The target is a bacterial polymerase beta nucleotidyltransferase domain-containing protein.

Target sequence: MTEEVLESIAQRIARAFQPEKVILFGSYASGMPTPDSDVDILVIMETALRPPERDLIVSDLFRPRPCPMDILVYTPQEVQEQLRKRDPFIAEVLRTGRVLYAQK

Starting antibody Fv, with heavy (HC) and light (LC) chains each numbered sequentially: VH: QVQLVESGGGVVQPGRSLRLSCAASGFTFSEYIMHWVRQAPGKGLEWVAVIYEFGDYTSYIESVKGRFTISRDNSKNTLYLQMNSLRVEDTAVYYCALGSYIVKQDFSNWGQGTLVTVSS VL: DVVMTQSPLSLAVTLGQPASISCRSTQSLQSRYGVSYLNWFQQRPGQSPRRLIYKASNRASGVPDRFSGSESGTDFTLKISRVEAEDVGLYYCMQDESKTLTFGQGTKVEIK

Every structure here, and every gain, loss or lack of change in binding, is computed rather than measured.

In the first trial, LC Y33F is expected to weaken binding relative to the starting design, which is the current lead. LC Tyr33 lies against target Asp55, Leu56 and Ser59 and hydrogen bonds to the Ile71 backbone. Phenylalanine, lacking the hydroxyl, keeps only the packing on Asp55 and Leu56, and LC Tyr37 stops packing on target Asp60. These losses may account for the drop.

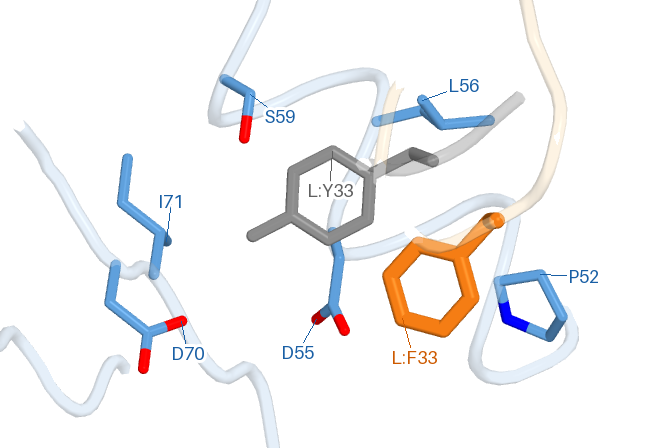
LC Y33F near target Asp55, Leu56, Ser59 and Ile71, with the old side chain gray, the new one orange and target residues blue. These views use one predicted model apiece and draw its polar contacts as dashes; the text goes by what most predictions agree on, which may be fewer bonds.

Next comes HC E53G/F54G with LC R32W, and predicted binding worsens sharply. In the current lead, HC Glu53 forms salt bridges with target Arg12 and Arg15, HC Phe54 rests on Arg15, and LC Arg32 pairs with Asp70. The variant cannot be placed reliably. Glycines offer those arginines neither charge nor packing surface, but no single edit can be blamed.

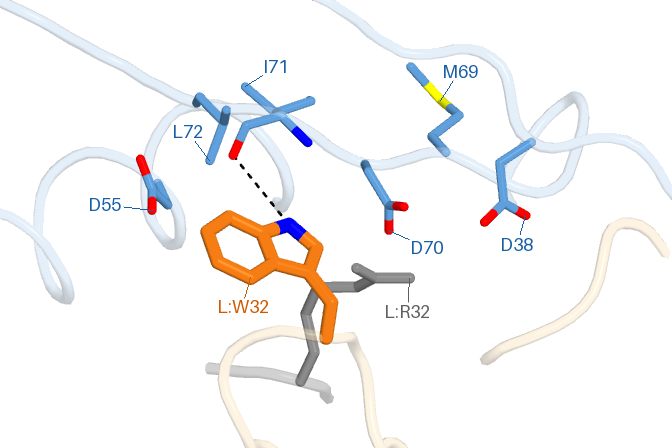
LC R32W near target Asp38, Met69 and Asp70.

Following LC L101K, the modelled complex is much less stable. LC Leu101, in CDR-L3, packs against target Pro64, and with lysine no dependable binding mode emerges. A positive charge probably suits neither the nonpolar proline ring nor the adjacent Arg63.

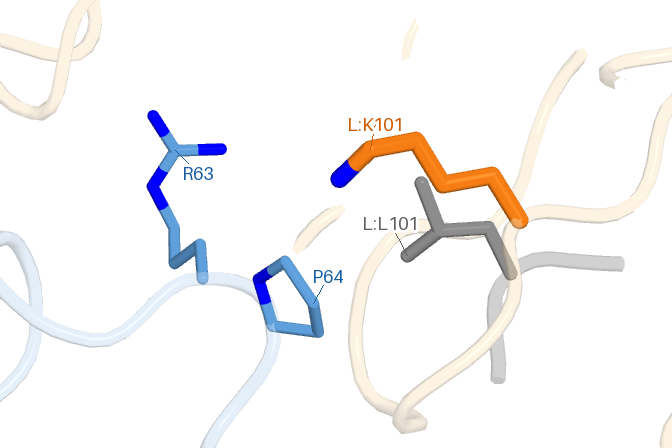
LC L101K near target Arg63 and Pro64.

Here is the call for HC Y52N/Y57F with LC Y33F: predicted binding is far down. HC Tyr52, in CDR-H2, packs on target Arg12 and hydrogen bonds to the Pro64 backbone, while HC Tyr57 covers Pro66. The variant's placement is uncertain. LC Y33F alone costs less, so the heavy-chain edits probably add to the damage.

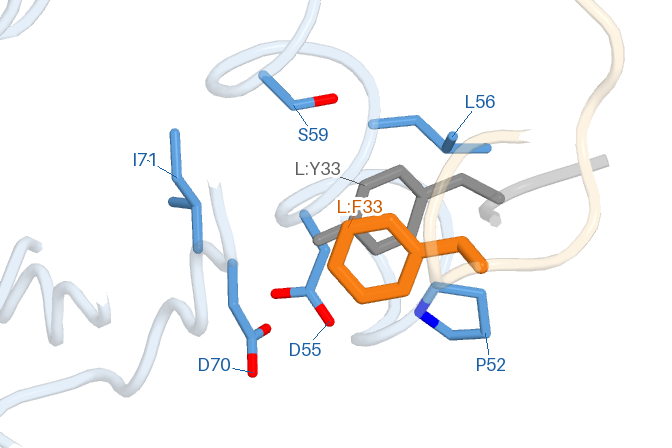
LC Y33F near target Asp55, Leu56, Ser59 and Ile71.

HC Y52G/F54Y with LC Y37T is expected to weaken binding greatly. Glycine removes the ring beside target Arg12, while HC position 54 stays aromatic. Threonine is probably too short to replace LC Tyr37, which hydrogen bonds to target Asp60 and packs on Asp60 and Arg63. Without a trustworthy structure, these effects cannot be separated.

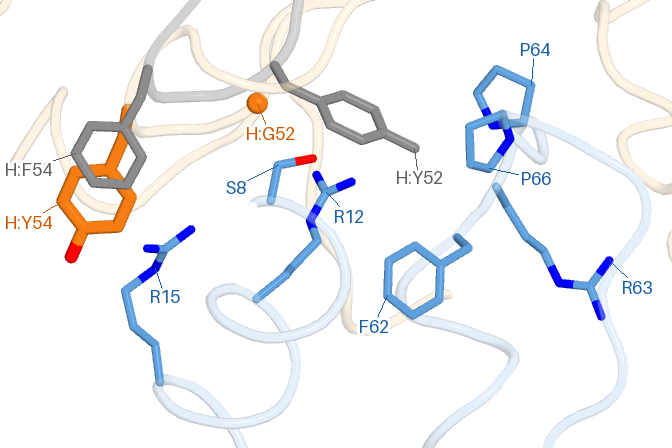
HC Y52G/F54Y near target Arg12, Arg15 and Pro64.

For HC Y52I on its own, computed binding worsens severely. The model cannot settle on an arrangement, and this time a single edit is responsible. Isoleucine is hydrophobic but branched, which suggests that the space between target Arg12 and Pro64 needs something tyrosine supplies, such as a flat ring.

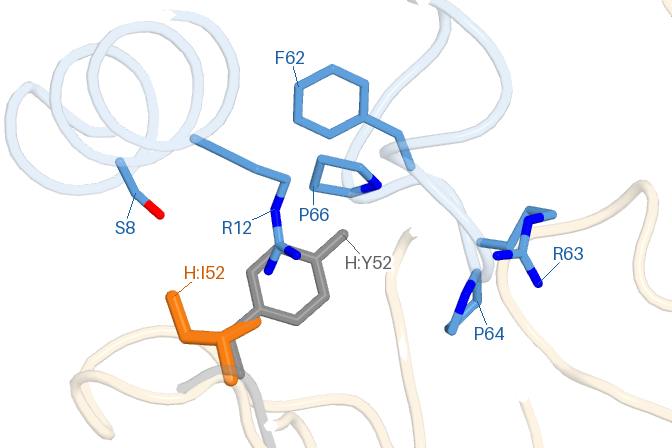
HC Y52I, laid onto the earlier design's pose, near target Arg12, Phe62 and Pro64.

After LC R32N, the complex is predicted to be about equally stable. LC Arg32, in CDR-L1, packs and forms a salt bridge with target Asp70, whereas asparagine only grazes Asp38, Met69 and Asp70. That salt bridge appears dispensable. A tie does not displace the current lead.

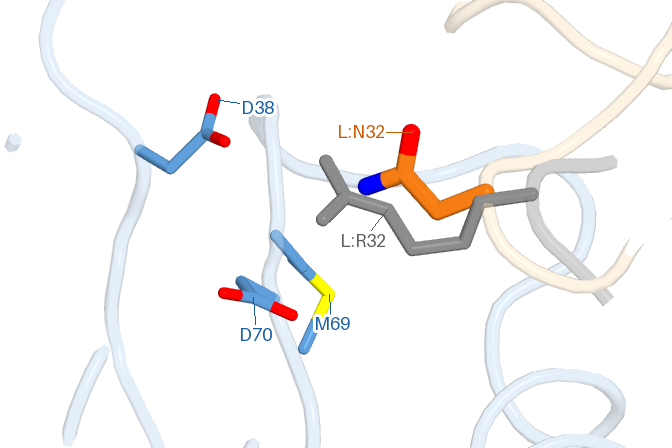
LC R32N near target Asp38, Met69 and Asp70.

The call for LC Y33D is that predicted binding is down. The short aspartate merely brushes target Leu56, giving up tyrosine's packing along the helix and its bond to Ile71. A new salt bridge between HC Asp56 and target Arg15 apparently does not compensate.

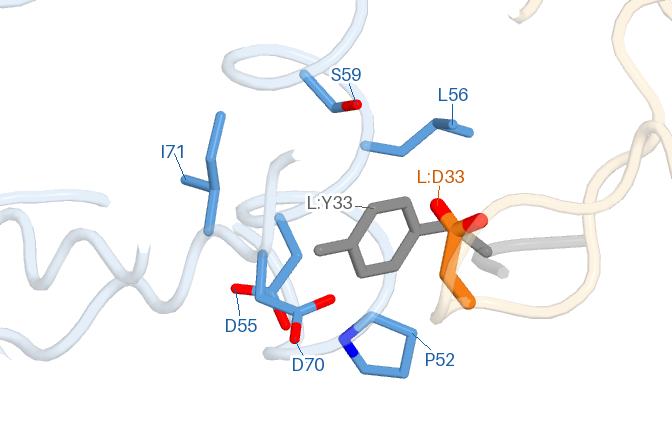
LC Y33D near target Asp55, Leu56, Ser59 and Ile71.

HC D106W is expected to leave binding roughly as is. HC Asp106, in CDR-H3, forms a salt bridge with target Arg63, which tryptophan hardly reaches. LC Glu97 now pairs with Arg63, so one acidic partner may be standing in for another.

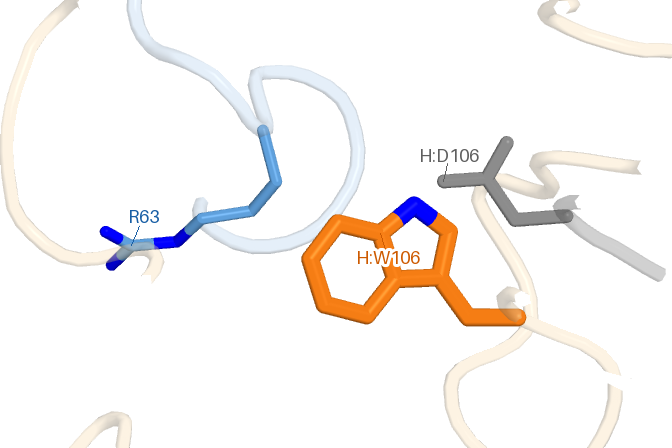
HC D106W near target Arg63.

With HC Y52D/S100G and LC S98D, modelled binding worsens markedly. In the current lead, the HC Ser100 backbone hydrogen bonds to target Arg63, and LC Ser98 skims Pro64 and Arg65. The variant has no credible placement. Losing the HC Tyr52 ring is a plausible cause, though the other edits may contribute.

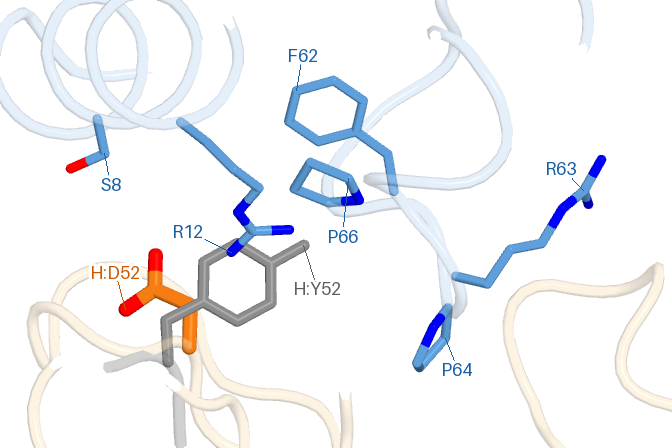
HC Y52D near target Arg12, Phe62 and Pro64.

Following HC I33V/Y101G/D106Y, the computed complex is about as stable as before. Valine loosens HC Ile33's packing on target Arg12. Glycine gives up HC Tyr101's packing on Ala16 and Leu61 and its backbone bond to Arg63. Meanwhile, HC Tyr106 packs on Arg63 in place of the salt bridge, and HC Ile102 settles against Arg15, perhaps offsetting the losses.

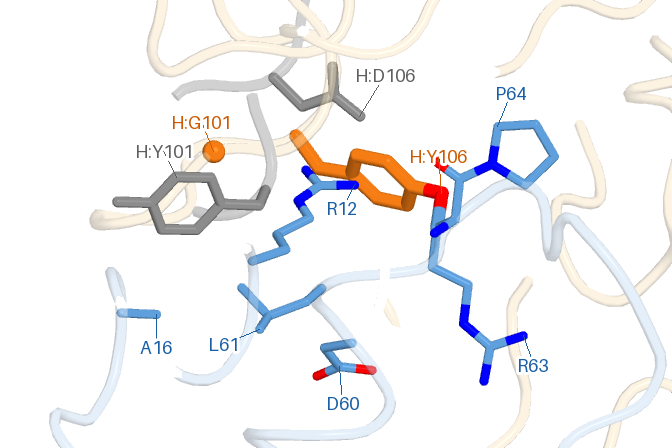
HC Y101G/D106Y near target Ala16, Leu61 and Arg63.

Here is the call for HC Y52F with LC R32K/Y37L: predicted binding is essentially flat. HC Phe52 loses the bond to target Pro64 but packs on Arg12 and Pro66, suggesting that the ring matters more than the hydroxyl. LC Lys32 trades target Asp70 for a salt bridge with Asp38 and a bond to the Met69 backbone. LC Leu37 makes no lasting contact, while LC Glu97 gains a backbone hydrogen bond to target Arg65.

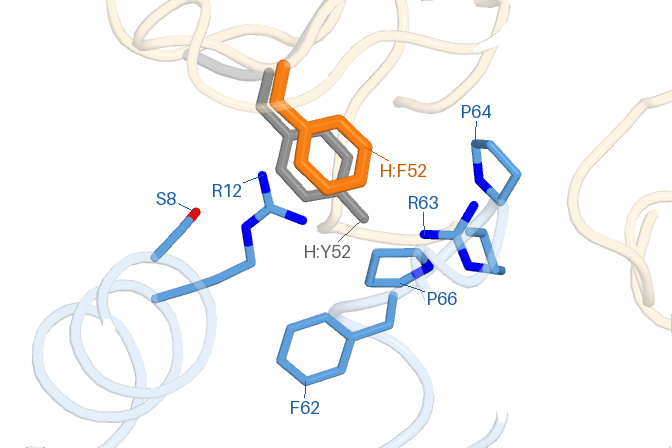
HC Y52F near target Arg12, Pro64 and Pro66.

HC V103Y is expected to leave binding about where it is. Tyrosine packs on target Asp60 and Arg63 as valine does, so the extra bulk finds no new partner. Elsewhere, LC Glu97 gains a salt bridge with Arg63, and LC Tyr33 slips off Leu56.

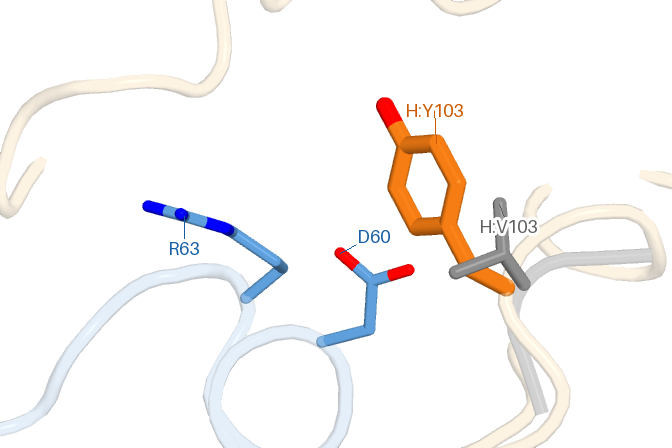
HC V103Y near target Asp60 and Arg63.

As for LC Y33E, computed binding holds. Glutamate is longer than aspartate and still packs on target Asp55 and Leu56, but it loses the Ile71 bond and brings a like charge close to Asp55. A new backbone-to-backbone bond between LC Ser98 and target Arg65 may compensate. The local contacts do not explain why glutamate fares better than phenylalanine.

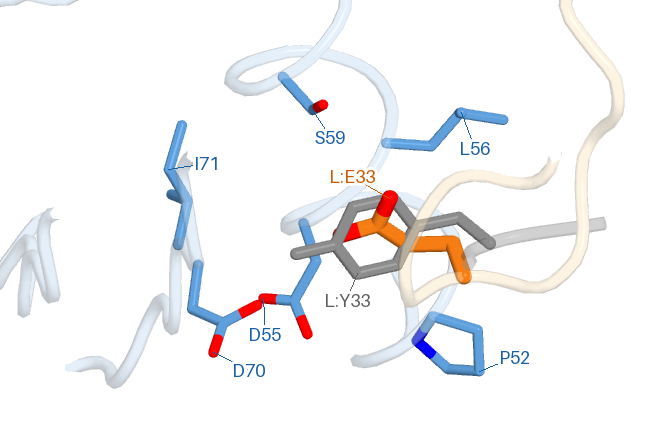
LC Y33E near target Asp55, Leu56, Ser59 and Ile71.

Following LC K99M, the modelled complex is more stable. LC Lys99, in CDR-L3, only skirts target Pro64, Arg65 and Pro66. Methionine packs against Arg65, Cys67 and Pro68, and LC Glu97 gains a backbone hydrogen bond to Arg65. A flexible, uncharged side chain probably suits this proline-rich loop better than a positive charge beside an arginine. This variant becomes the current lead.

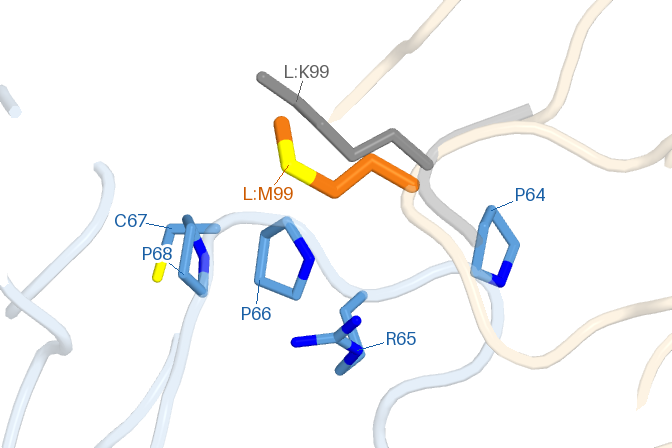
LC K99M beside the target loop from Pro64 to Pro68.

The call for HC I33W/Y52R/Y101D, made on that lead, is that predicted binding is steeply down. Before the edits, HC Ile33 and Tyr52 both pack on target Arg12, with Tyr52 also reaching Phe62, and HC Tyr101 rests on Leu61. Afterward, no convincing complex is found. Tryptophan may crowd Arg12, arginine may repel it, and aspartate is a poor partner for leucine, but their shares are unknown. The current lead stays.

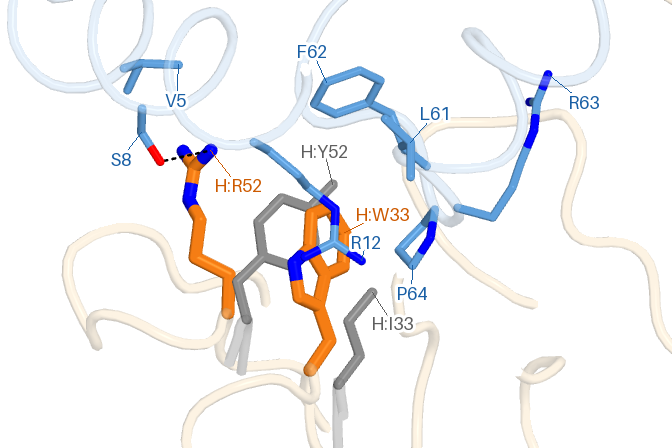
HC I33W/Y52R near target Arg12, Phe62 and Pro64.

HC F54Y/K104E with LC L101Y is expected to improve binding over the current lead. HC Tyr54 packs on target Arg15 as phenylalanine does, LC Tyr101 takes over leucine's place on Pro64, and HC position 104 has no steady contact before or after. HC Ile33 leaves Arg12, HC Tyr52 leaves Phe62, and HC Glu53 loses its salt bridge with Arg15. The contacts therefore do not explain the gain. Aromatic rings often sit well on proline, and added negative charge could suit this arginine-rich surface, but no edit is tested alone. All are carried forward.

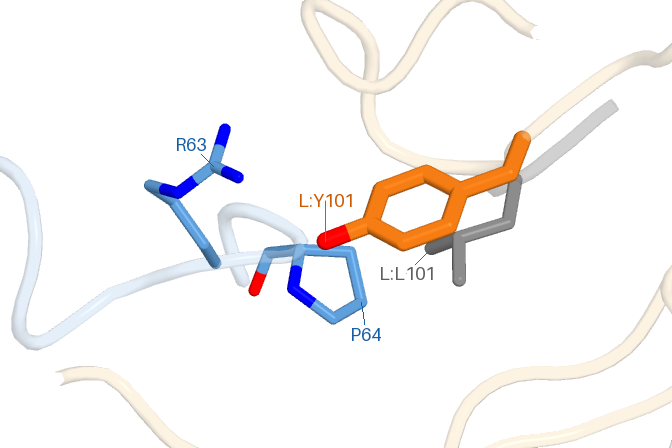
LC L101Y near target Arg63 and Pro64.

The best design overall carries HC F54Y/K104E and LC K99M/L101Y. It is predicted to bind far better than the start, with moderate confidence in its modelled interface.

Final sequence: VH: QVQLVESGGGVVQPGRSLRLSCAASGFTFSEYIMHWVRQAPGKGLEWVAVIYEYGDYTSYIESVKGRFTISRDNSKNTLYLQMNSLRVEDTAVYYCALGSYIVEQDFSNWGQGTLVTVSS VL: DVVMTQSPLSLAVTLGQPASISCRSTQSLQSRYGVSYLNWFQQRPGQSPRRLIYKASNRASGVPDRFSGSESGTDFTLKISRVEAEDVGLYYCMQDESMTYTFGQGTKVEIK

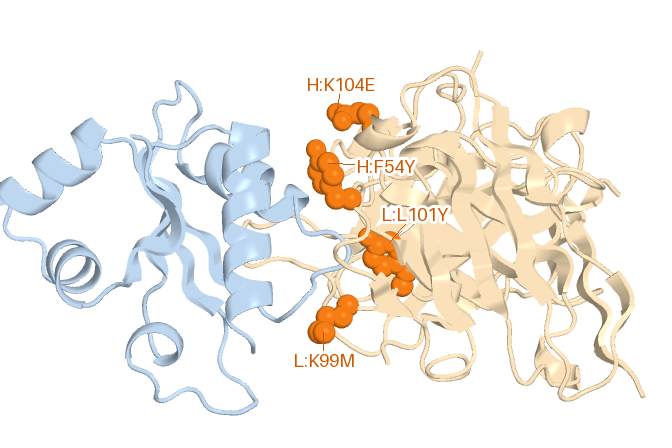
The final complex, with the target pale blue, the binder pale orange and side chains that differ from the start as orange spheres.

The predictions favor a binder that covers the target loop from Arg63 to Pro68 with uncharged side chains: methionine at LC 99, tyrosine or leucine at LC 101, and HC Val50 and Tyr57 against Pro64 and Pro66. They also favor an aromatic ring at HC 52, between that loop and target Arg12. Along the helix bearing Arg12, the best design offers HC Glu53 to Arg12, HC Tyr54 to Arg15 and HC Asp56 to Ser8.

Against the helix holding target Asp55 and Leu56, tyrosine is a sound choice at LC 33, although glutamate is tolerated. LC Lys55 and Asp96 supply opposite charges to target Asp60 and Arg63, though neither is tested by an edit. LC 32, HC 103 and HC 106 accept substitutions with little predicted effect, so not every salt bridge needs preserving.

The predictions disfavor lysine at LC 99 or 101, phenylalanine or aspartate at LC 33, and loss of the ring at HC 52. Glycines at HC 53 and 54 also warrant caution, although they are only tried together and alongside another edit.